Designing a minibinder for an Aspergillus cyanovirin-N domain protein

How do you hold on to a surface where large aromatic rings sit among charged side chains and exposed backbone? The rings favor being covered, while the polar groups need partners to replace the water they lose. That is the problem posed by our target, a cyanovirin-N domain-containing protein from Aspergillus.

Here is the target: MKLISTLIATTLALAASVRAADCTTGLNYCSGVLDDVDPRYNAIMRNLIIQRNGNNWWTDISDTPDNYLWHCESGGGLSIVRGCNYGCVNAGAGSSDYCRWQS

And here is the starting minibinder, 91 residues long: MKKFEKDGWNVEVQEEEGALYFKFRKVLDDGSEIIVKIAAPLDKNFDINPGVMISSYPQGSLSDDEVRKALEETLKIAKEIFEEYLAKKAQ

Predicted complex (target, then binder):
């Protein structure tokens, strides 16, 4: 029981770890890059926009996370850096993304 | 809220708290999607103060020229609607 239970729990933790990928703490991200990292980030981004702006016709939102630059917090969480009026640009792996035309 | 199509754009217009809000959506031939949102306060000149946001799906699928074209087309349509709305309100 003890060894088998420990091994089963360890295996489940590793499997969960493989399925849940985190963004890199301290980098800034476009929404599409976060979706590629892990699809769970779509709901996280939507909830943060709703907390900021409310849940209404304007914030209904398949396209709205694309108008923000996202900061990766420790523990795989997110915060909003700023709005990206003209969209966000992927700077490539290992670099922080940025807003198009920075306006 | 009004919904219609104009010049290849699906358009939604809503008035709220003294502004007109526009959502423009276009699907391109390759299946990518452009979204333009415009917020235009009714107490200000349209040319000076519209808030604009543009995005695409997939993210980053548009060139700078495609973004500029989408902005030109949608701002023209929004301005026409905004001015028409003000003219009717003034009756």
């Amino acid at each position: 029981m003890k060894l088998i239970s420990t091994l089963i729990a360890t295996t489940l933790a590793l499997a969960a770890s493989v399925r849940a990928a985190d963004c890199t703490t301290g980098l800034n991200y476009c929404s599409g890059v976060l979706d590629d990292v892990d699809p769970r980030y779509n709901a996280i981004m939507r909830n943060l926009i709703i907390q900021r702006n409310g849940n209404n016709w304007w914030t209904d939102i398949s396209d709205t996370p694309d108008n923000y630059l996202w900061h990766c917090e420790s523990g795989g969480g997110l915060s909003i850096v700023r709005g990206c009026n003209y969209g966000c640009v992927n700077a490539g792996a290992g670099s922080s993304d940025y807003c198009r035309w920075q306006s | 809220m009004k919904k219609f199509e104009k010049d290849g754009w699906n358009v939604e217009v809503q008035e709220e708290e003294g502004a007109l809000y526009f959502k423009f959506r276009k699907v391109l031939d390759d299946g990518s999607e452009i979204i333009v949102k415009i917020a235009a306060p009714l107490d200000k000149n349209f040319d000076i103060n519209p808030g604009v946001m543009i995005s695409s799906y997939p993210q980053g699928s548009l060139s700078d020229d495609e973004v500029r074209k989408a902005l030109e087309e949608t701002l023209k349509i929004a301005k026409e609607i905004f001015e028409e709305y003000l003219a009717k309100k003034a009756q």

Every structure and outcome I describe is a model's prediction, untested by experiment.

At the start, the binder's strands meet target W57 and W58, using side chains such as Y21, K23 and K37. Its fifth strand hydrogen-bonds to the target backbone at N85 and G87, Q59 in the following loop reaches target D66, and its helix lies against target Y86, R100 and W101.

Trial 1 is G60Q, and this form of the binder is predicted to grip the target less tightly. Neither residue makes a lasting target contact from this loop position. Next door, binder Q59 loses its hydrogen bond to target D66, although binder K37 gains one to target N67. Perhaps the loop needs glycine's flexibility. The starting design remains the current lead.

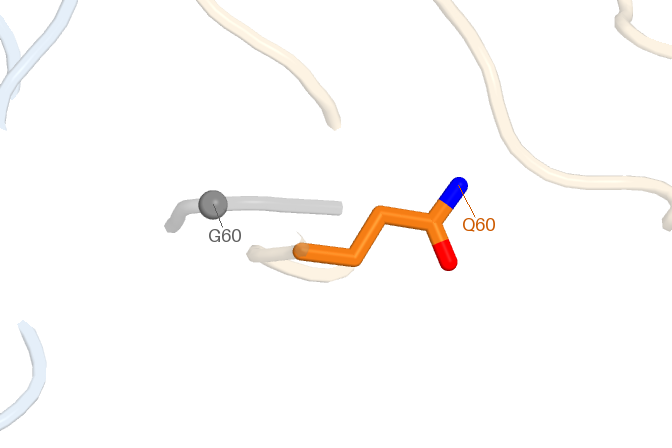
G60Q, with no target residue near enough to draw; close-ups show the old side chain in gray, the new in orange and target residues in blue. These views use one predicted model apiece and draw its polar contacts as dashes; the text counts only contacts that most of the models share.

Trial 2 brings Y21P, in the third strand, and modelled binding is essentially unaffected. Tyrosine rests against target W57 and W58, whereas proline reaches only W57. Other contacts are traded, and new ones, including binder K37 with target N67, may compensate. The substitution is not kept.

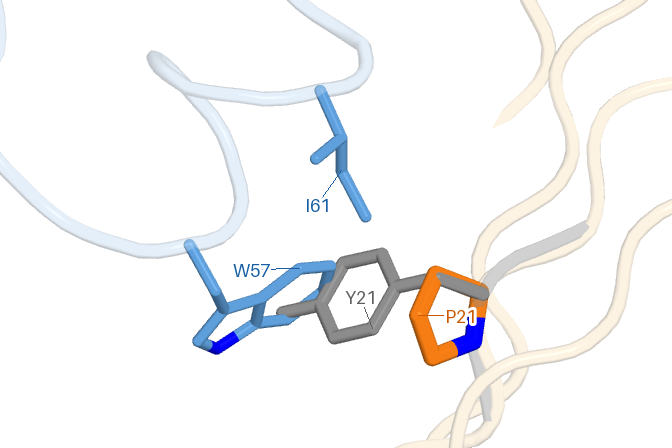
Y21P with target W57 and I61, the old binder superimposed on the new pose.

Trial 3 is D64P, in the helix, and as I read the prediction, it is a large loss for binding. The aspartate forms a salt bridge with target R100 and a hydrogen bond to W101. With proline, the binder cannot be placed reliably. I suspect the missing carboxylate, though proline may also disturb the backbone. D64 stays.

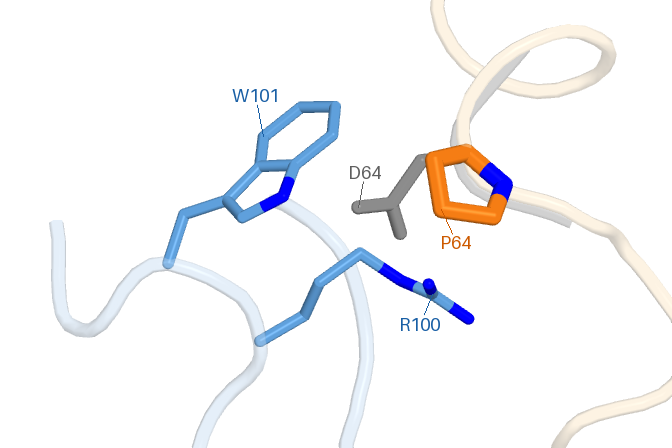
D64P with target R100 and W101, the variant overlaid on the earlier pose.

Trial 4 pairs F4L with Y57R, and their predicted effect is to strengthen binding. Position 4, in the first strand, has no persistent target contact before or after. In the fifth strand, an unengaged tyrosine becomes an arginine that forms a salt bridge with target D66. Binder Q59 also switches to backbone hydrogen bonds with target G32 and D66. Charge pairing is a plausible explanation, but neither substitution is tested alone. Both enter the current lead.

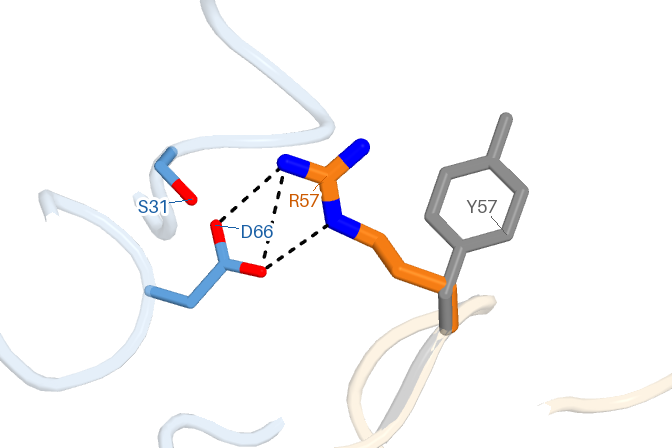
Y57R with target S31 and D66, the old binder superimposed on the new pose.

For trial 5, think of Q59P with V67I as a major downgrade to predicted binding. In the current lead, Q59 hydrogen-bonds to target S31 and the backbone of G32 and D66, while V67, on the helix, touches target R100 and W101. The variant has no dependable pose. Proline cannot replace glutamine's amide, and isoleucine might crowd the helix contact, so either could be responsible. Both are dropped.

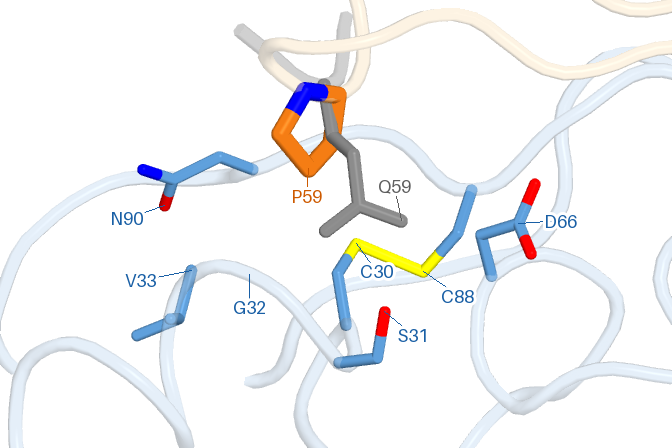
Q59P amid target residues including S31, G32 and D66.

Trial 6 puts K37D and R57D in the binder, which greatly weakens computed binding. K37, on the fourth strand, donates hydrogen bonds to target T64, N67 and the S62 backbone, and R57 pairs with target D66. With the aspartates, no convincing complex emerges. Swapping positive charges for negative ones beside an acidic stretch probably causes repulsion, though I cannot divide the blame. The current lead stands.

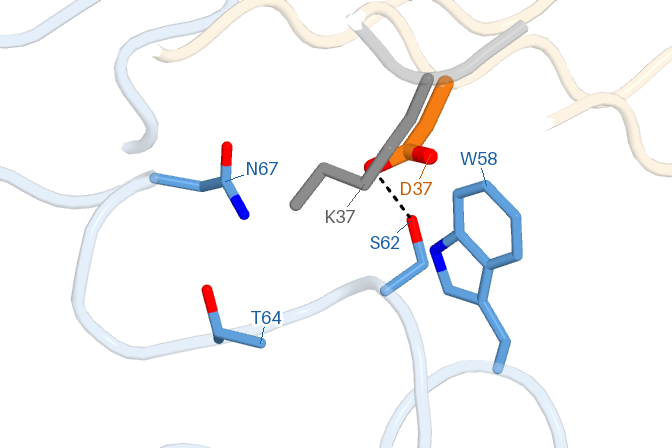
K37D with target W58, S62, T64 and N67.

In trial 7, the S55H and Q59V form is expected to grip far less tightly. On the fifth strand, serine only grazes target D66 and N67; histidine presses against both and hydrogen-bonds to D66. Valine, meanwhile, touches target C30 but gives up glutamine's hydrogen bonds. Apparently new contacts need not repay the ones surrendered. Neither substitution is retained.

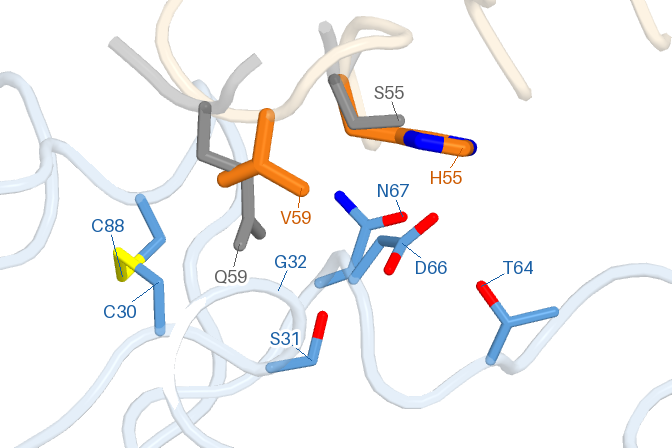
Q59V and S55H with target residues including C30, S31, G32, D66 and N67.

With S55V and R57Y, in trial 8, predicted binding suffers badly. Serine's light contact with target D66 and N67 and arginine's salt bridge to D66 give way to an uncertain placement. The starting design docks with tyrosine at 57, so I suspect the branched valine contributes, perhaps by crowding a polar spot. We keep the current lead.

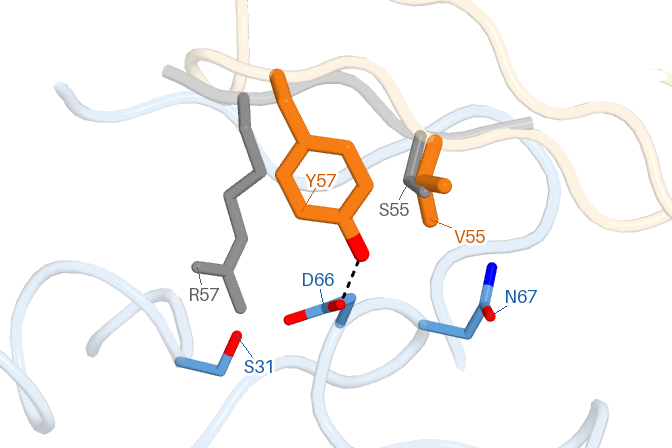
R57Y and S55V with target S31, D66 and N67.

Trial 9 combines Q14K and G51F, and the way the model sees it, this is a gain for binding. On the second strand, a glutamine that just brushes target I61 becomes a lysine lying against W57. On the fifth, phenylalanine reaches target W58, where glycine offers nothing. The pose shifts, and binder M1, E12 and K23 gain contacts with target W57. Covering the tryptophans more fully may explain the result, with credit going to the pair. This becomes the current lead.

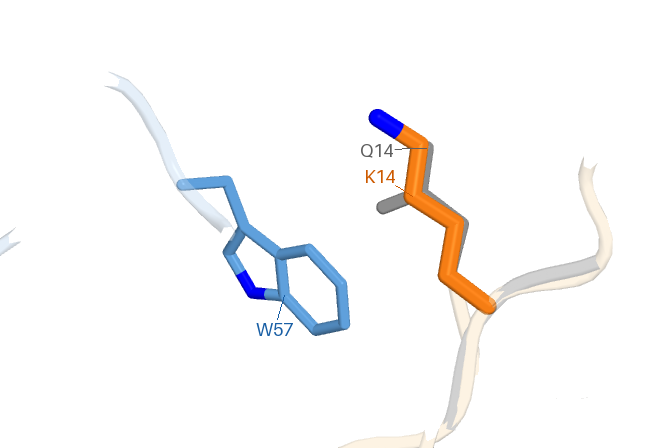
Q14K with target W57, the old binder superimposed on the new pose.

In trial 10, what A39F and V52I do to modelled binding is weaken it. The fourth-strand alanine nestles against target W58, yet the larger phenylalanine holds no stable contact. Binder position 52 keeps its backbone hydrogen bond to target N85, while binder E12 and K23 lose theirs to W57. There may be no room for another ring here. Both substitutions are discarded.

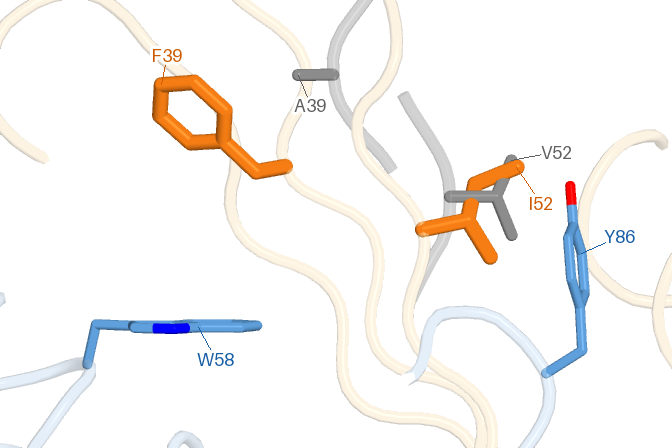
V52I and A39F with target W58 and Y86.

Trial 11 is K14T with R57V; think of it as a steep downgrade to expected binding. K14 leans on target W57, and R57, in the shifted pose, lies along target I61 and T64. Their replacements leave the binding arrangement unresolved. Short, branched side chains plausibly lack the reach, and they remove positive charge too. The current lead is unchanged.

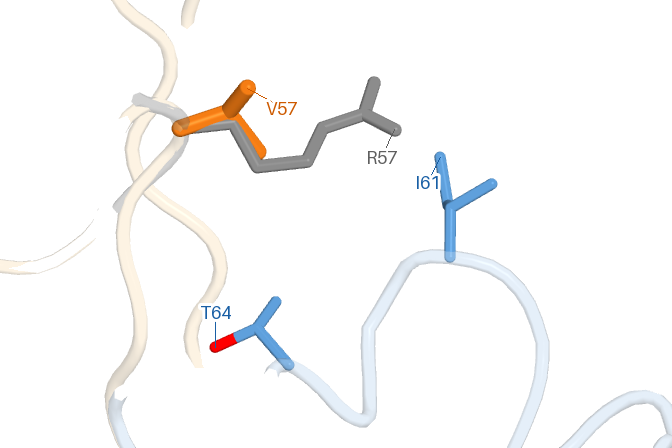
R57V with target I61 and T64, the variant overlaid on the earlier pose.

Trial 12 introduces S56P and E83K, and sharply weakens predicted binding. The fifth-strand serine skims target T64 and D66, and proline loses even that. Position 83, on the helix, has no regular target contact either way. Binder E12 and K23 let go of target W57, despite hydrogen bonds gained elsewhere. Proline may distort the strand, but the local contacts do not explain so large a drop. Neither is kept.

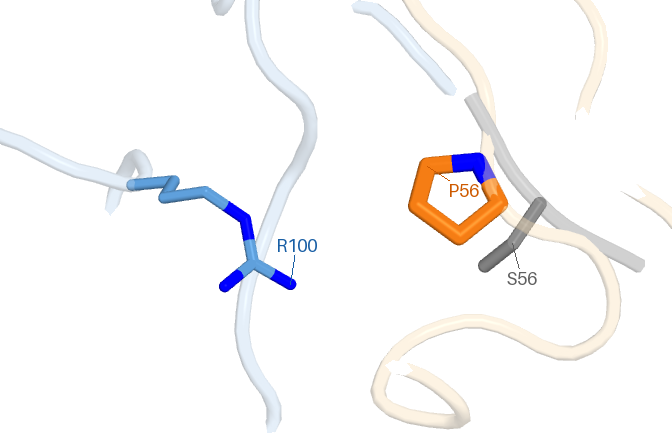
S56P with target R100, the old binder superimposed on the new pose.

In trial 13, the I38V and D64W form is computed to grip far less tightly. I38, on the fourth strand, has only marginal contact with target W58, whereas D64 pairs with target R100 and sits against W101. The variant finds no trustworthy placement. As with D64P, losing the carboxylate is a likely cause, although I38V may contribute. The current lead stays.

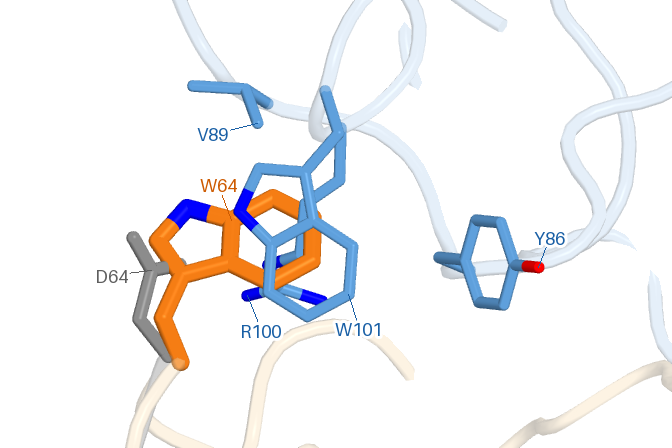
D64W with target Y86, V89, R100 and W101, the variant overlaid on the earlier pose.

As for K14Y and K23L, in trial 14, modelled binding suffers. Tyrosine keeps the contact with target W57 and adds I61. But third-strand K23 lies against both target W57 and W58, hydrogen-bonds to the W57 backbone and forms a salt bridge with D60, while leucine merely brushes I61. Lysine's hydrocarbon stem and charged tip seem well suited to this mixed patch. Both lysines stay.

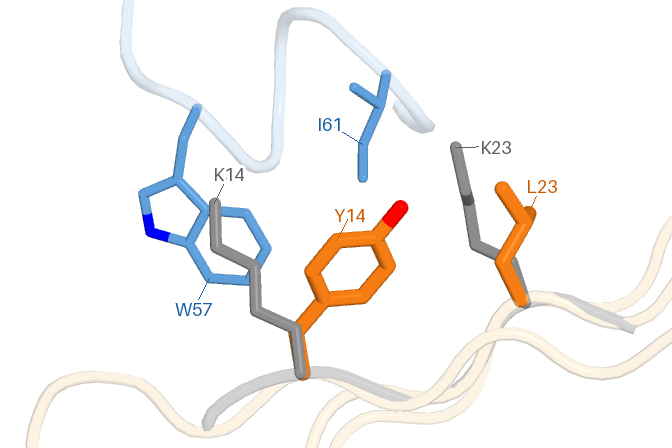
K23L and K14Y with target W57 and I61, the old binder superimposed on the new pose.

Trial 15 is N49P, and the way I see it, this is a predicted gain for binding. Neither residue engages the target steadily from this loop, though binder Q59 gains a hydrogen bond to target S31. Direct contacts do not explain the result; proline may stiffen the approach to the fifth strand. It joins the current lead.

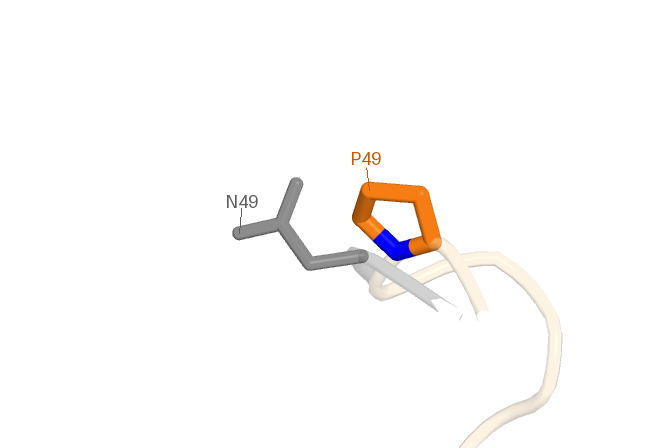
N49P, with no target residue near enough to draw.

Trial 16 is K37V, and what it does to computed binding is weaken it severely. Here the lysine rests against target W58 and hydrogen-bonds to its backbone. With valine, no reliable complex is predicted. This substitution stands alone, so the loss belongs to position 37, presumably because valine lacks lysine's reach and charged donor group. K37 stays.

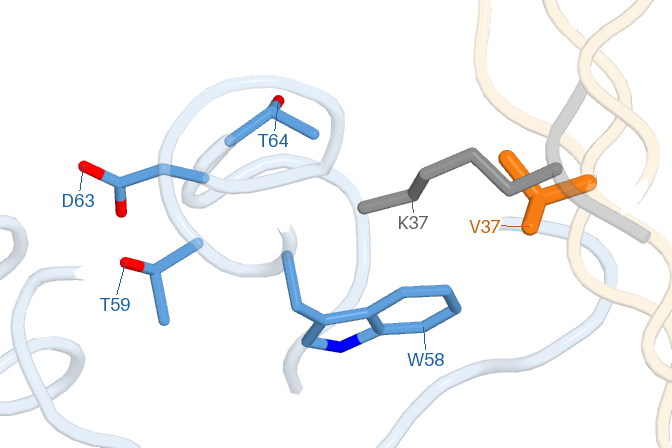
K37V with target W58, T59, D63 and T64.

The best design overall is therefore the one from trial 15, carrying F4L, Q14K, N49P, G51F and Y57R. It is predicted to bind far better than the start, with a confidently modelled interface.

Here is its sequence: MKKLEKDGWNVEVKEEEGALYFKFRKVLDDGSEIIVKIAAPLDKNFDIPPFVMISSRPQGSLSDDEVRKALEETLKIAKEIFEEYLAKKAQ

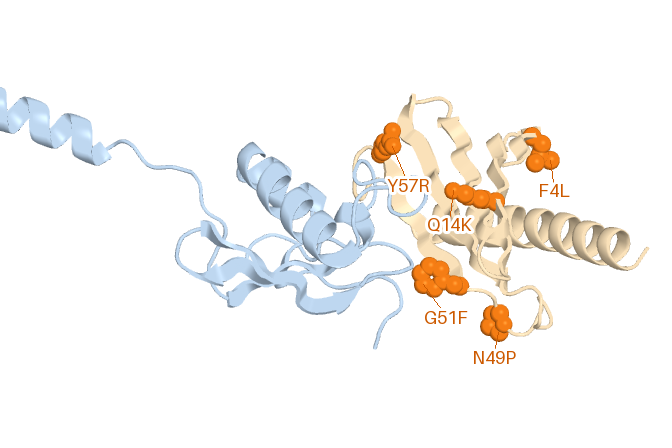
The final complex, with the target pale blue, the binder pale orange and side chains that differ from the start as orange spheres.

So what does this target want? Around target W57 and W58, the predictions favor nonpolar cover combined with hydrogen bonding: lysine at binder position 37 and, on the evidence of paired substitutions, lysines at 14 and 23, phenylalanine at 51 and a small residue at 39. Facing target D60, D63 and D66, they favor long, positive side chains. In the final model, binder K23 pairs with D60, R25 with D60 and D63, and R57 with D63.

Further along, they favor a fifth strand whose backbone bonds to target N67 and N85, with proline at binder position 49 before it and glutamine at 59 and glycine at 60 after it. On the helix, they favor aspartate at 64, facing target R100 and W101. They argue against acidic or short, branched residues at binder positions 37 and 57, extra bulk at 39 or 55, and proline at 56, 59 or 64, with the firmest warnings coming from K37V and D64P, each tested alone.